Substitutions in a minibinder against a DUF3850 domain-containing protein

The target was a DUF3850 domain-containing protein.

Target sequence: MTCHDLKIAPQFYDAVISGEKKFELRKNDRGFSVGDLVKLKEWVNGKYSGREAIYRIGYILSGYDGLDPDYVILSIEPQ

Starting binder sequence: GNSFNNLSEEEIEALIEQFMKANEPFKKLIREALKEMPPDNPEYKEFYEEFLVMAKLMGDEELVEEIKEKIKKIEEKENS

Co-folded model of the target and the binder:
């Protein structure tokens, strides 16, 4: 099990923690696996704000129609 | 099946479609983020690239072109 640190813009951070956004669209550059954790670290004005939240990858969707093939969609769920 | 660990591929696709078809909130998130991001900081390039992929999925040609222009400016600055 790996925990991936991911930067996230504040508007998207708010959408994720509210439960409105249940997925992350990310470049497939680090070997994501189902069951891994993502730590979403809010990035504001060139630095980490200190807000962060941890979610588990529930599913990895590749080859979604219209999605750049270098990118995947990670479903994220509360631990 | 009801699983706490996994959504089916179909459920994930439905969430994506729902989120992207709720046009105003998703566009608003991207537009607000773009306003707050400096165009000349390479550390933001990955955000712009992610937003470009999202804008293409939405089919929003104006947003796609706006983001492409910002990426181009960052790349020009990196090469100067």

All structures and effects described here came from computational prediction, and none was measured.

The first mutant changed the binder's Y to R at position 44 and E to K at position 49. This made for a worse predicted binder than the starting design, which remained the incumbent. Y44, in the third helix, had packed against the target's W43 and made hydrogen bonds around it. Arginine found no lasting contact, and the pose shifted. Position 49 only grazed the target either way, so the lost aromatic ring was the likelier cause.

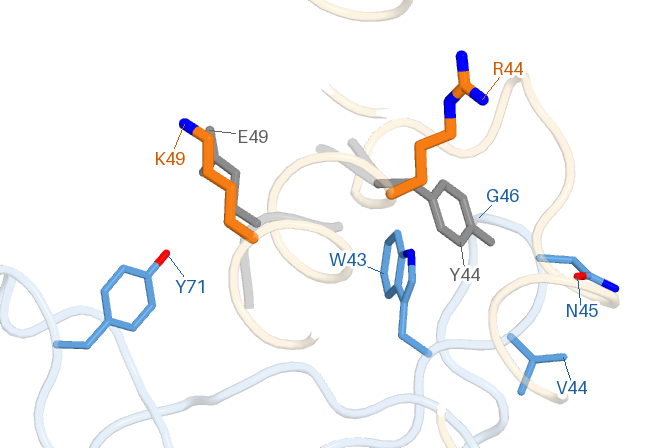
Y to R at position 44 and E to K at position 49 near target W43, G46 and Y71, with old side chains gray, new ones orange and target residues blue. The close-ups each come from a single predicted structure, whose polar contacts are dashed; the text goes by what most predictions agree on, which may be fewer bonds.

Carrying N to P at position 2 and V to Q at position 53, the binder was predicted to bind better, and it became the incumbent. Position 2 made no stable contact. Q53, in the third helix, kept valine's packing against target L25, D68 and Y71, while its amide allowed hydrogen bonds to D68. The binder's K56 also gained a salt bridge to D68, and these polar links may have helped.

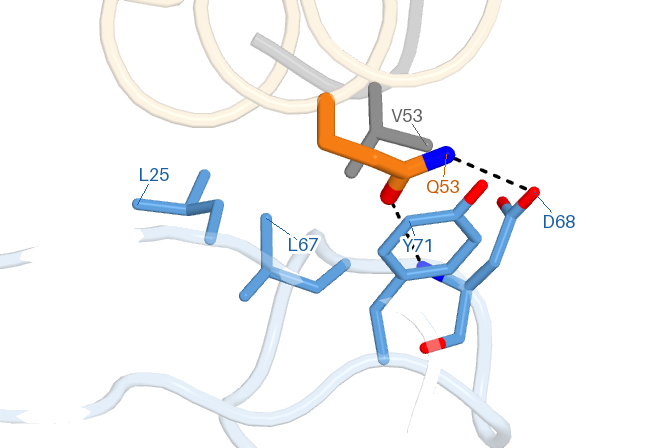
V to Q at position 53, with target L25, L67, D68 and Y71.

The mutant with L to M at position 7 and A to Q at position 22 was predicted to bind more strongly still, and took over as the incumbent. Neither new side chain held on to the target. In the first helix, I12 gained packing on target I73, and I16 on target F23, but any benefit from the substitutions appeared indirect.

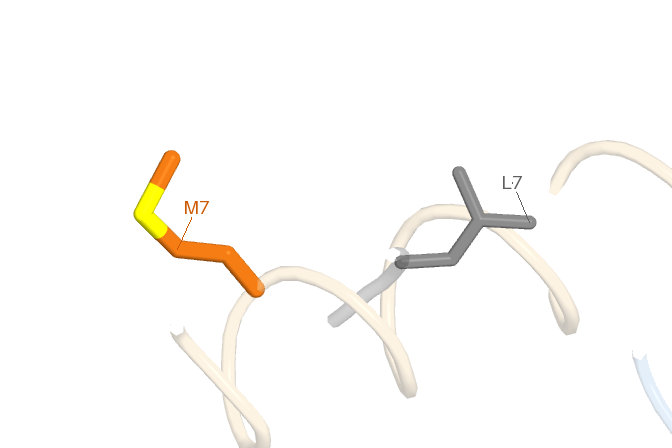
L to M at position 7, with the old binder laid onto the new pose and no target residue close enough to draw.

With E to Y at position 32 and E to L at position 43, predicted affinity decreased, and both were dropped. Y32 packed on target Q11, but the binder's E36, also in the second helix, lost its hydrogen bond to that residue, perhaps a poor exchange. L43 gave up glutamate's faint contacts.

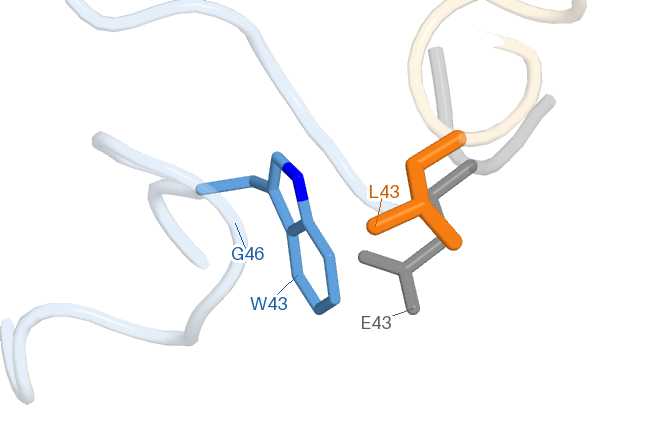
E to L at position 43, with target W43 and G46.

Substituting A to L at position 33 and M to I at position 54 made for a far worse binder in the model, so the incumbent stayed. L33 packed on target Q11, and the hydrogen bond from the binder's E36 again disappeared. M54, in the third helix, had spanned target F12 and L25, whereas the shorter, branched isoleucine reached only F12.

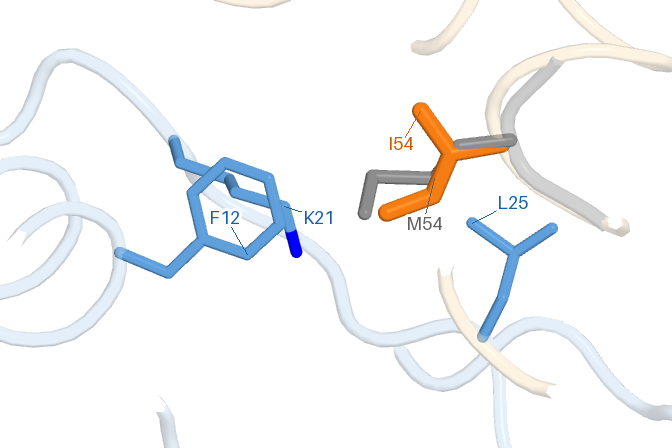
M to I at position 54, with target F12, K21 and L25.

Carrying E to Y at position 9 and F to V at position 47, the binder was expected to bind much like the incumbent, which it did not replace. Y9 traded a hydrogen bond to target Y59 for added packing on L61. F47 had covered target K7, I8, A9 and W43, and valine kept only K7. Either the ring was dispensable or gains elsewhere offset its loss.

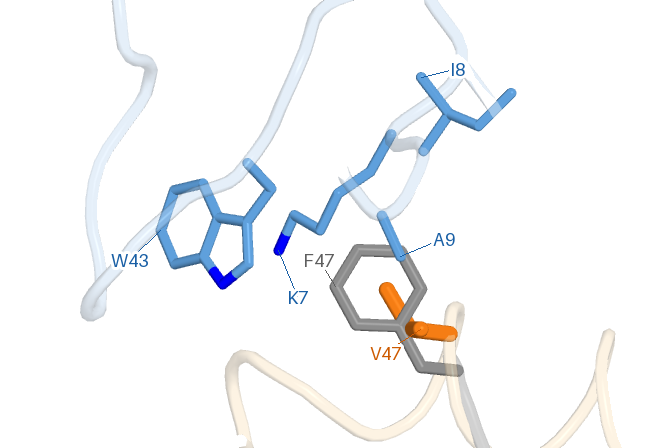
F to V at position 47, with target K7, I8, A9 and W43.

The mutant with E to Q at position 9 and L to E at position 57 was predicted to bind far less strongly, and was set aside. L57, in the third helix, had rested on target L25, Y64 and L67. Glutamate hydrogen-bonded to Y64 but abandoned both leucines, which plausibly suited a charged group poorly. Q9 also moved from target Y59 to L61 and S62.

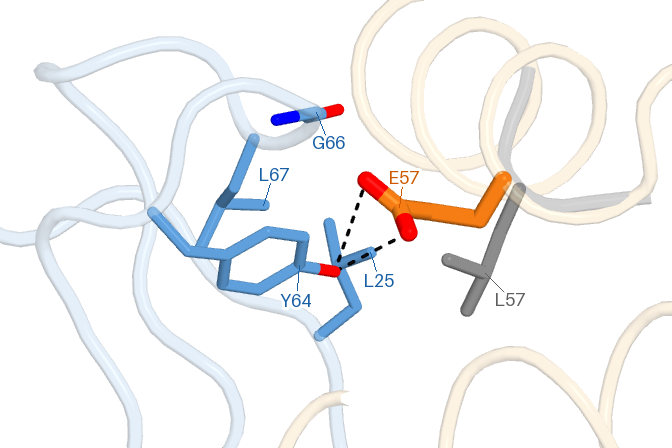
L to E at position 57, with target L25, Y64, G66 and L67.

With Q to S at position 53 and M to F at position 54, computed affinity fell sharply, and neither was kept. The short serine retained only target Y71, losing the hydrogen bonds to D68. Phenylalanine left target F12 and merely brushed L25, and the pose shifted. A rigid ring may have been unable to fit where flexible methionine had.

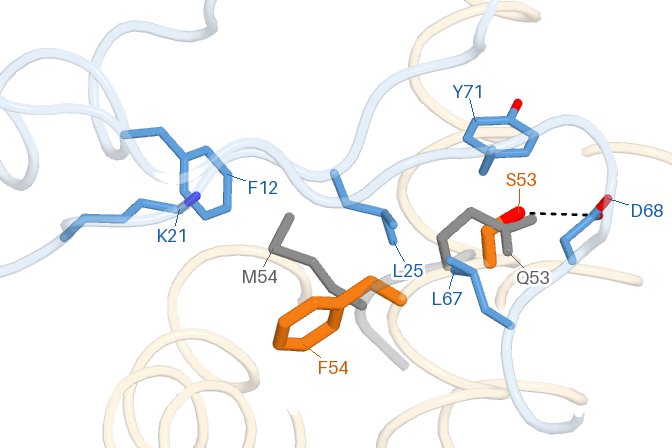
Q to S at position 53 and M to F at position 54, with target F12, L25, D68 and Y71.

Changing L to A at position 29 and Q to V at position 53 made for a worse predicted binder, leaving the incumbent in place. A29 still touched target Q11 and F12, though with a smaller side chain. The restored valine packed only on target Y71, while the binder's K56 lost its salt bridge and M54 its contact with target L25. Either substitution could have contributed.

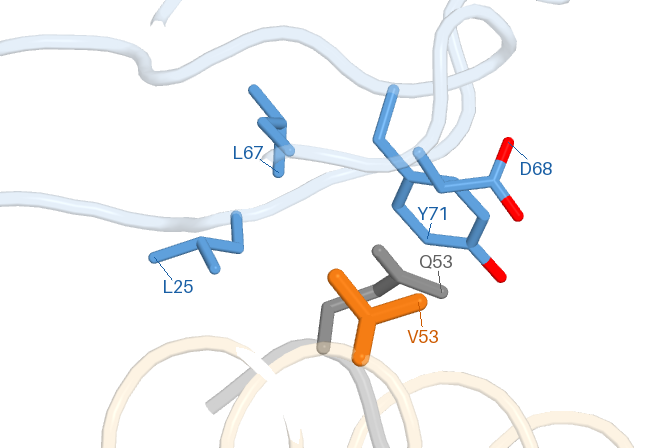
Q to V at position 53, with target L25, L67, D68 and Y71.

Carrying F to I at position 26 and M to W at position 54, the binder was modelled as binding worse than the incumbent, which stayed. I26 kept target K21 and added F12. Tryptophan held target L25 but lost F12, so it too failed to bridge the pair. The pose shifted, and the first helix shed several contacts.

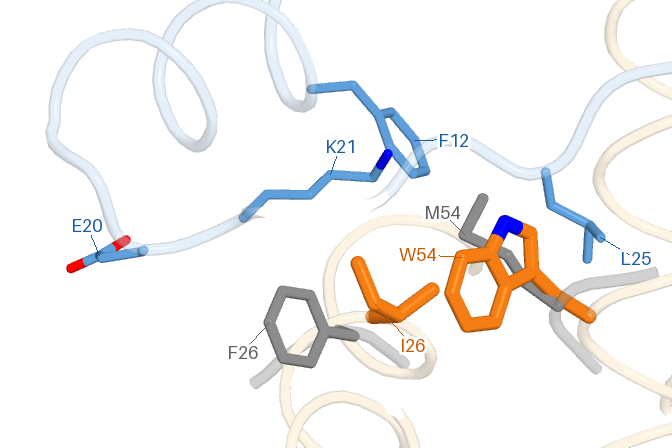
M to W at position 54 and F to I at position 26, with target F12, E20, K21 and L25.

The mutant with F to M at position 47 and Q to A at position 53 was expected to bind about as strongly as the incumbent, and was not adopted. Methionine preserved the packing on target I8, A9 and W43. Alanine kept only target Y71, so the glutamine's hydrogen bonds to D68 seemed not to be essential, at least in this combination.

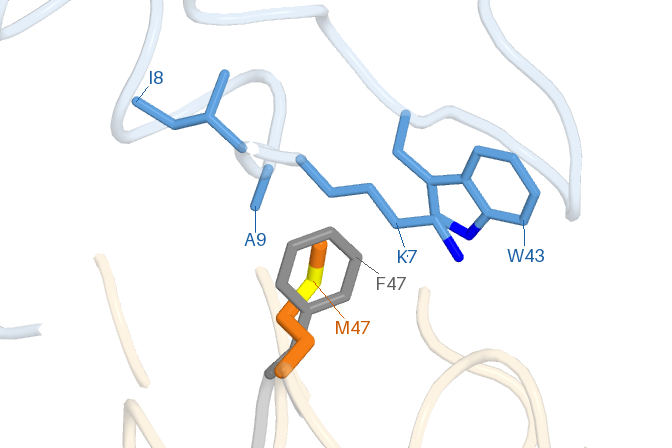
F to M at position 47, with target K7, I8, A9 and W43.

With E to Q at position 46 and F to W at position 47, predicted affinity decreased, and the incumbent stood. Position 46 stayed on the fringe of the interface. Tryptophan touched the same target residues as phenylalanine, but the pose shifted and the binder's I12 and L15 lost contacts. The larger ring may have fitted only by displacing the binder.

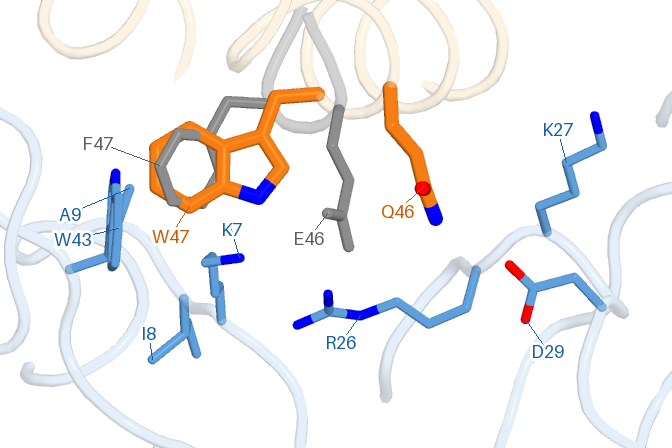
F to W at position 47 and E to Q at position 46, with target K7, I8, A9, K27, D29 and W43.

Substituting E to D at position 49 and L to Y at position 57 made for a much worse computed binder, and both were discarded. Position 49 remained peripheral. Tyrosine packed on target Y64 and I73 but, like glutamate before it, lost L25 and L67. The binder's I12 also left I73, suggesting that the ring crowded that patch.

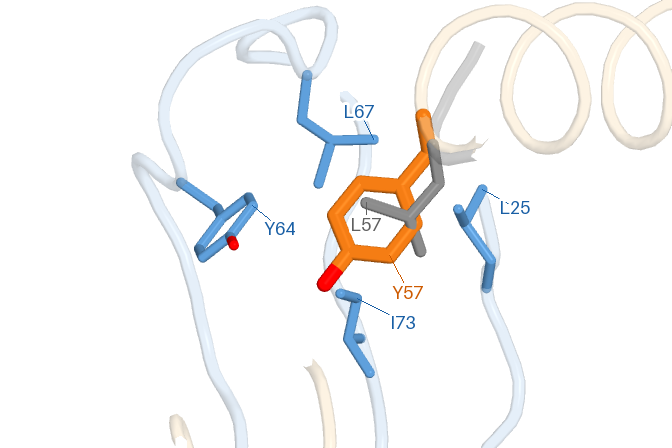
L to Y at position 57, with target L25, Y64, L67 and I73.

Carrying E to D at position 9 and M to I at position 54, the binder was predicted to bind far worse than the incumbent, which was retained. Aspartate preserved both the hydrogen bond and the packing with target Y59. Isoleucine again missed target L25. Its appearance in two large losses with different partners pointed to position 54, although it was never tested alone.

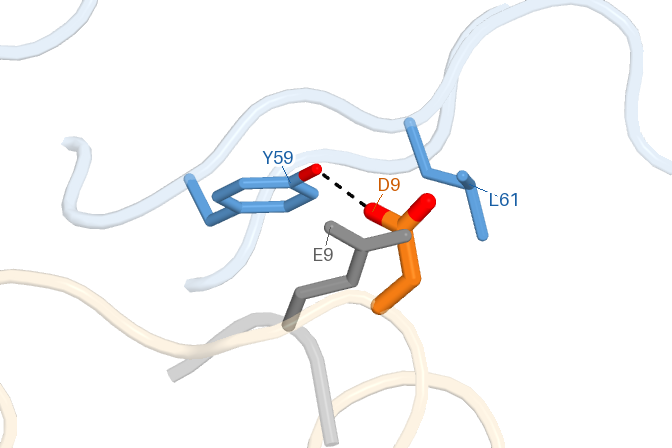
E to D at position 9, with target Y59 and L61.

The mutant with L to D at position 15 and K to H at position 56 was predicted to bind less strongly, and was not carried forward. L15, in the first helix, had packed against target K22, and aspartate formed no steady contact despite its opposite charge. Histidine, shorter than lysine and mostly neutral, lost the salt bridge to target D68, and the binder's Q53 loosened there too.

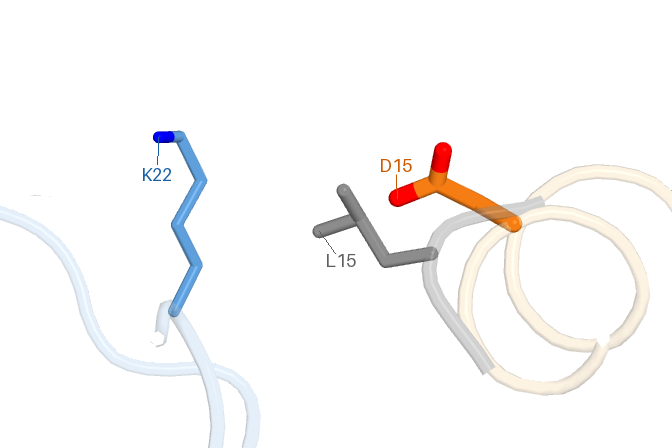
L to D at position 15, with target K22.

With F to L at position 47 and E to R at position 50, predicted affinity dropped steeply, and the incumbent stayed. E50, in the third helix, had formed a salt bridge with target R26. Arginine gained some packing and a backbone hydrogen bond but put two positive charges together. Leucine only skimmed target A9. Since valine and methionine had been tolerated at position 47, the charge reversal was the likelier cause.

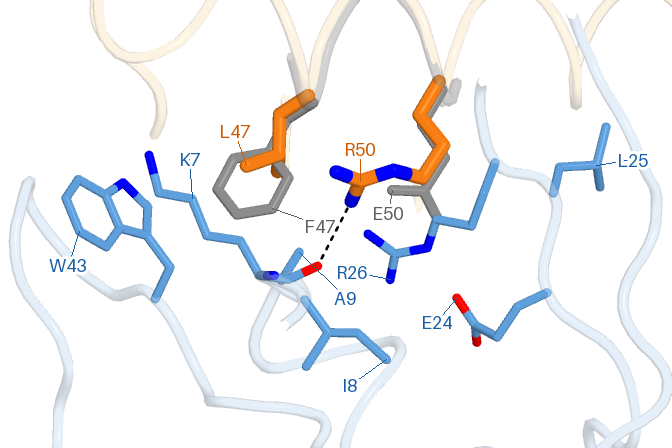
E to R at position 50 and F to L at position 47, with target K7, A9, E24, L25, R26 and W43.

The best design overall was the third mutant, predicted to bind better than the start and with a confidently modelled interface. It carried N to P at position 2, L to M at position 7, A to Q at position 22 and V to Q at position 53.

Final binder sequence: GPSFNNMSEEEIEALIEQFMKQNEPFKKLIREALKEMPPDNPEYKEFYEEFLQMAKLMGDEELVEEIKEKIKKIEEKENS

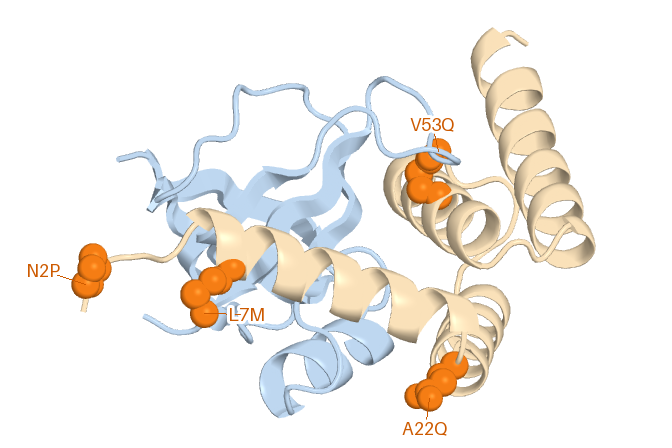
The final complex, with the target pale blue, the binder pale orange and side chains that differ from the start as orange spheres.

Because substitutions came in pairs, each preference remained an inference. The predictions most clearly favored methionine at binder position 54, spanning target F12 and L25, and leucine at 57, against target L25, Y64 and L67. Branched or aromatic replacements at 54, and acidic or aromatic ones at 57, fared badly. Around this core the predictions favored tyrosine at 44 on target W43 and phenylalanine or methionine at 47, where valine also passed. The binder's I12, L15, I16, F19, L29, I30 and F51 supplied further hydrophobic packing.

At the polar edges, the predictions favored glutamate at binder position 50 facing target R26, and lysine at 56 with glutamine at 53 facing target D68, although alanine at 53 was tolerated. They argued against arginine at 44 or 50, aspartate at 15, tryptophan at 47, and bulk at 32 or 33 that cost the binder's E36 its hydrogen bond to target Q11.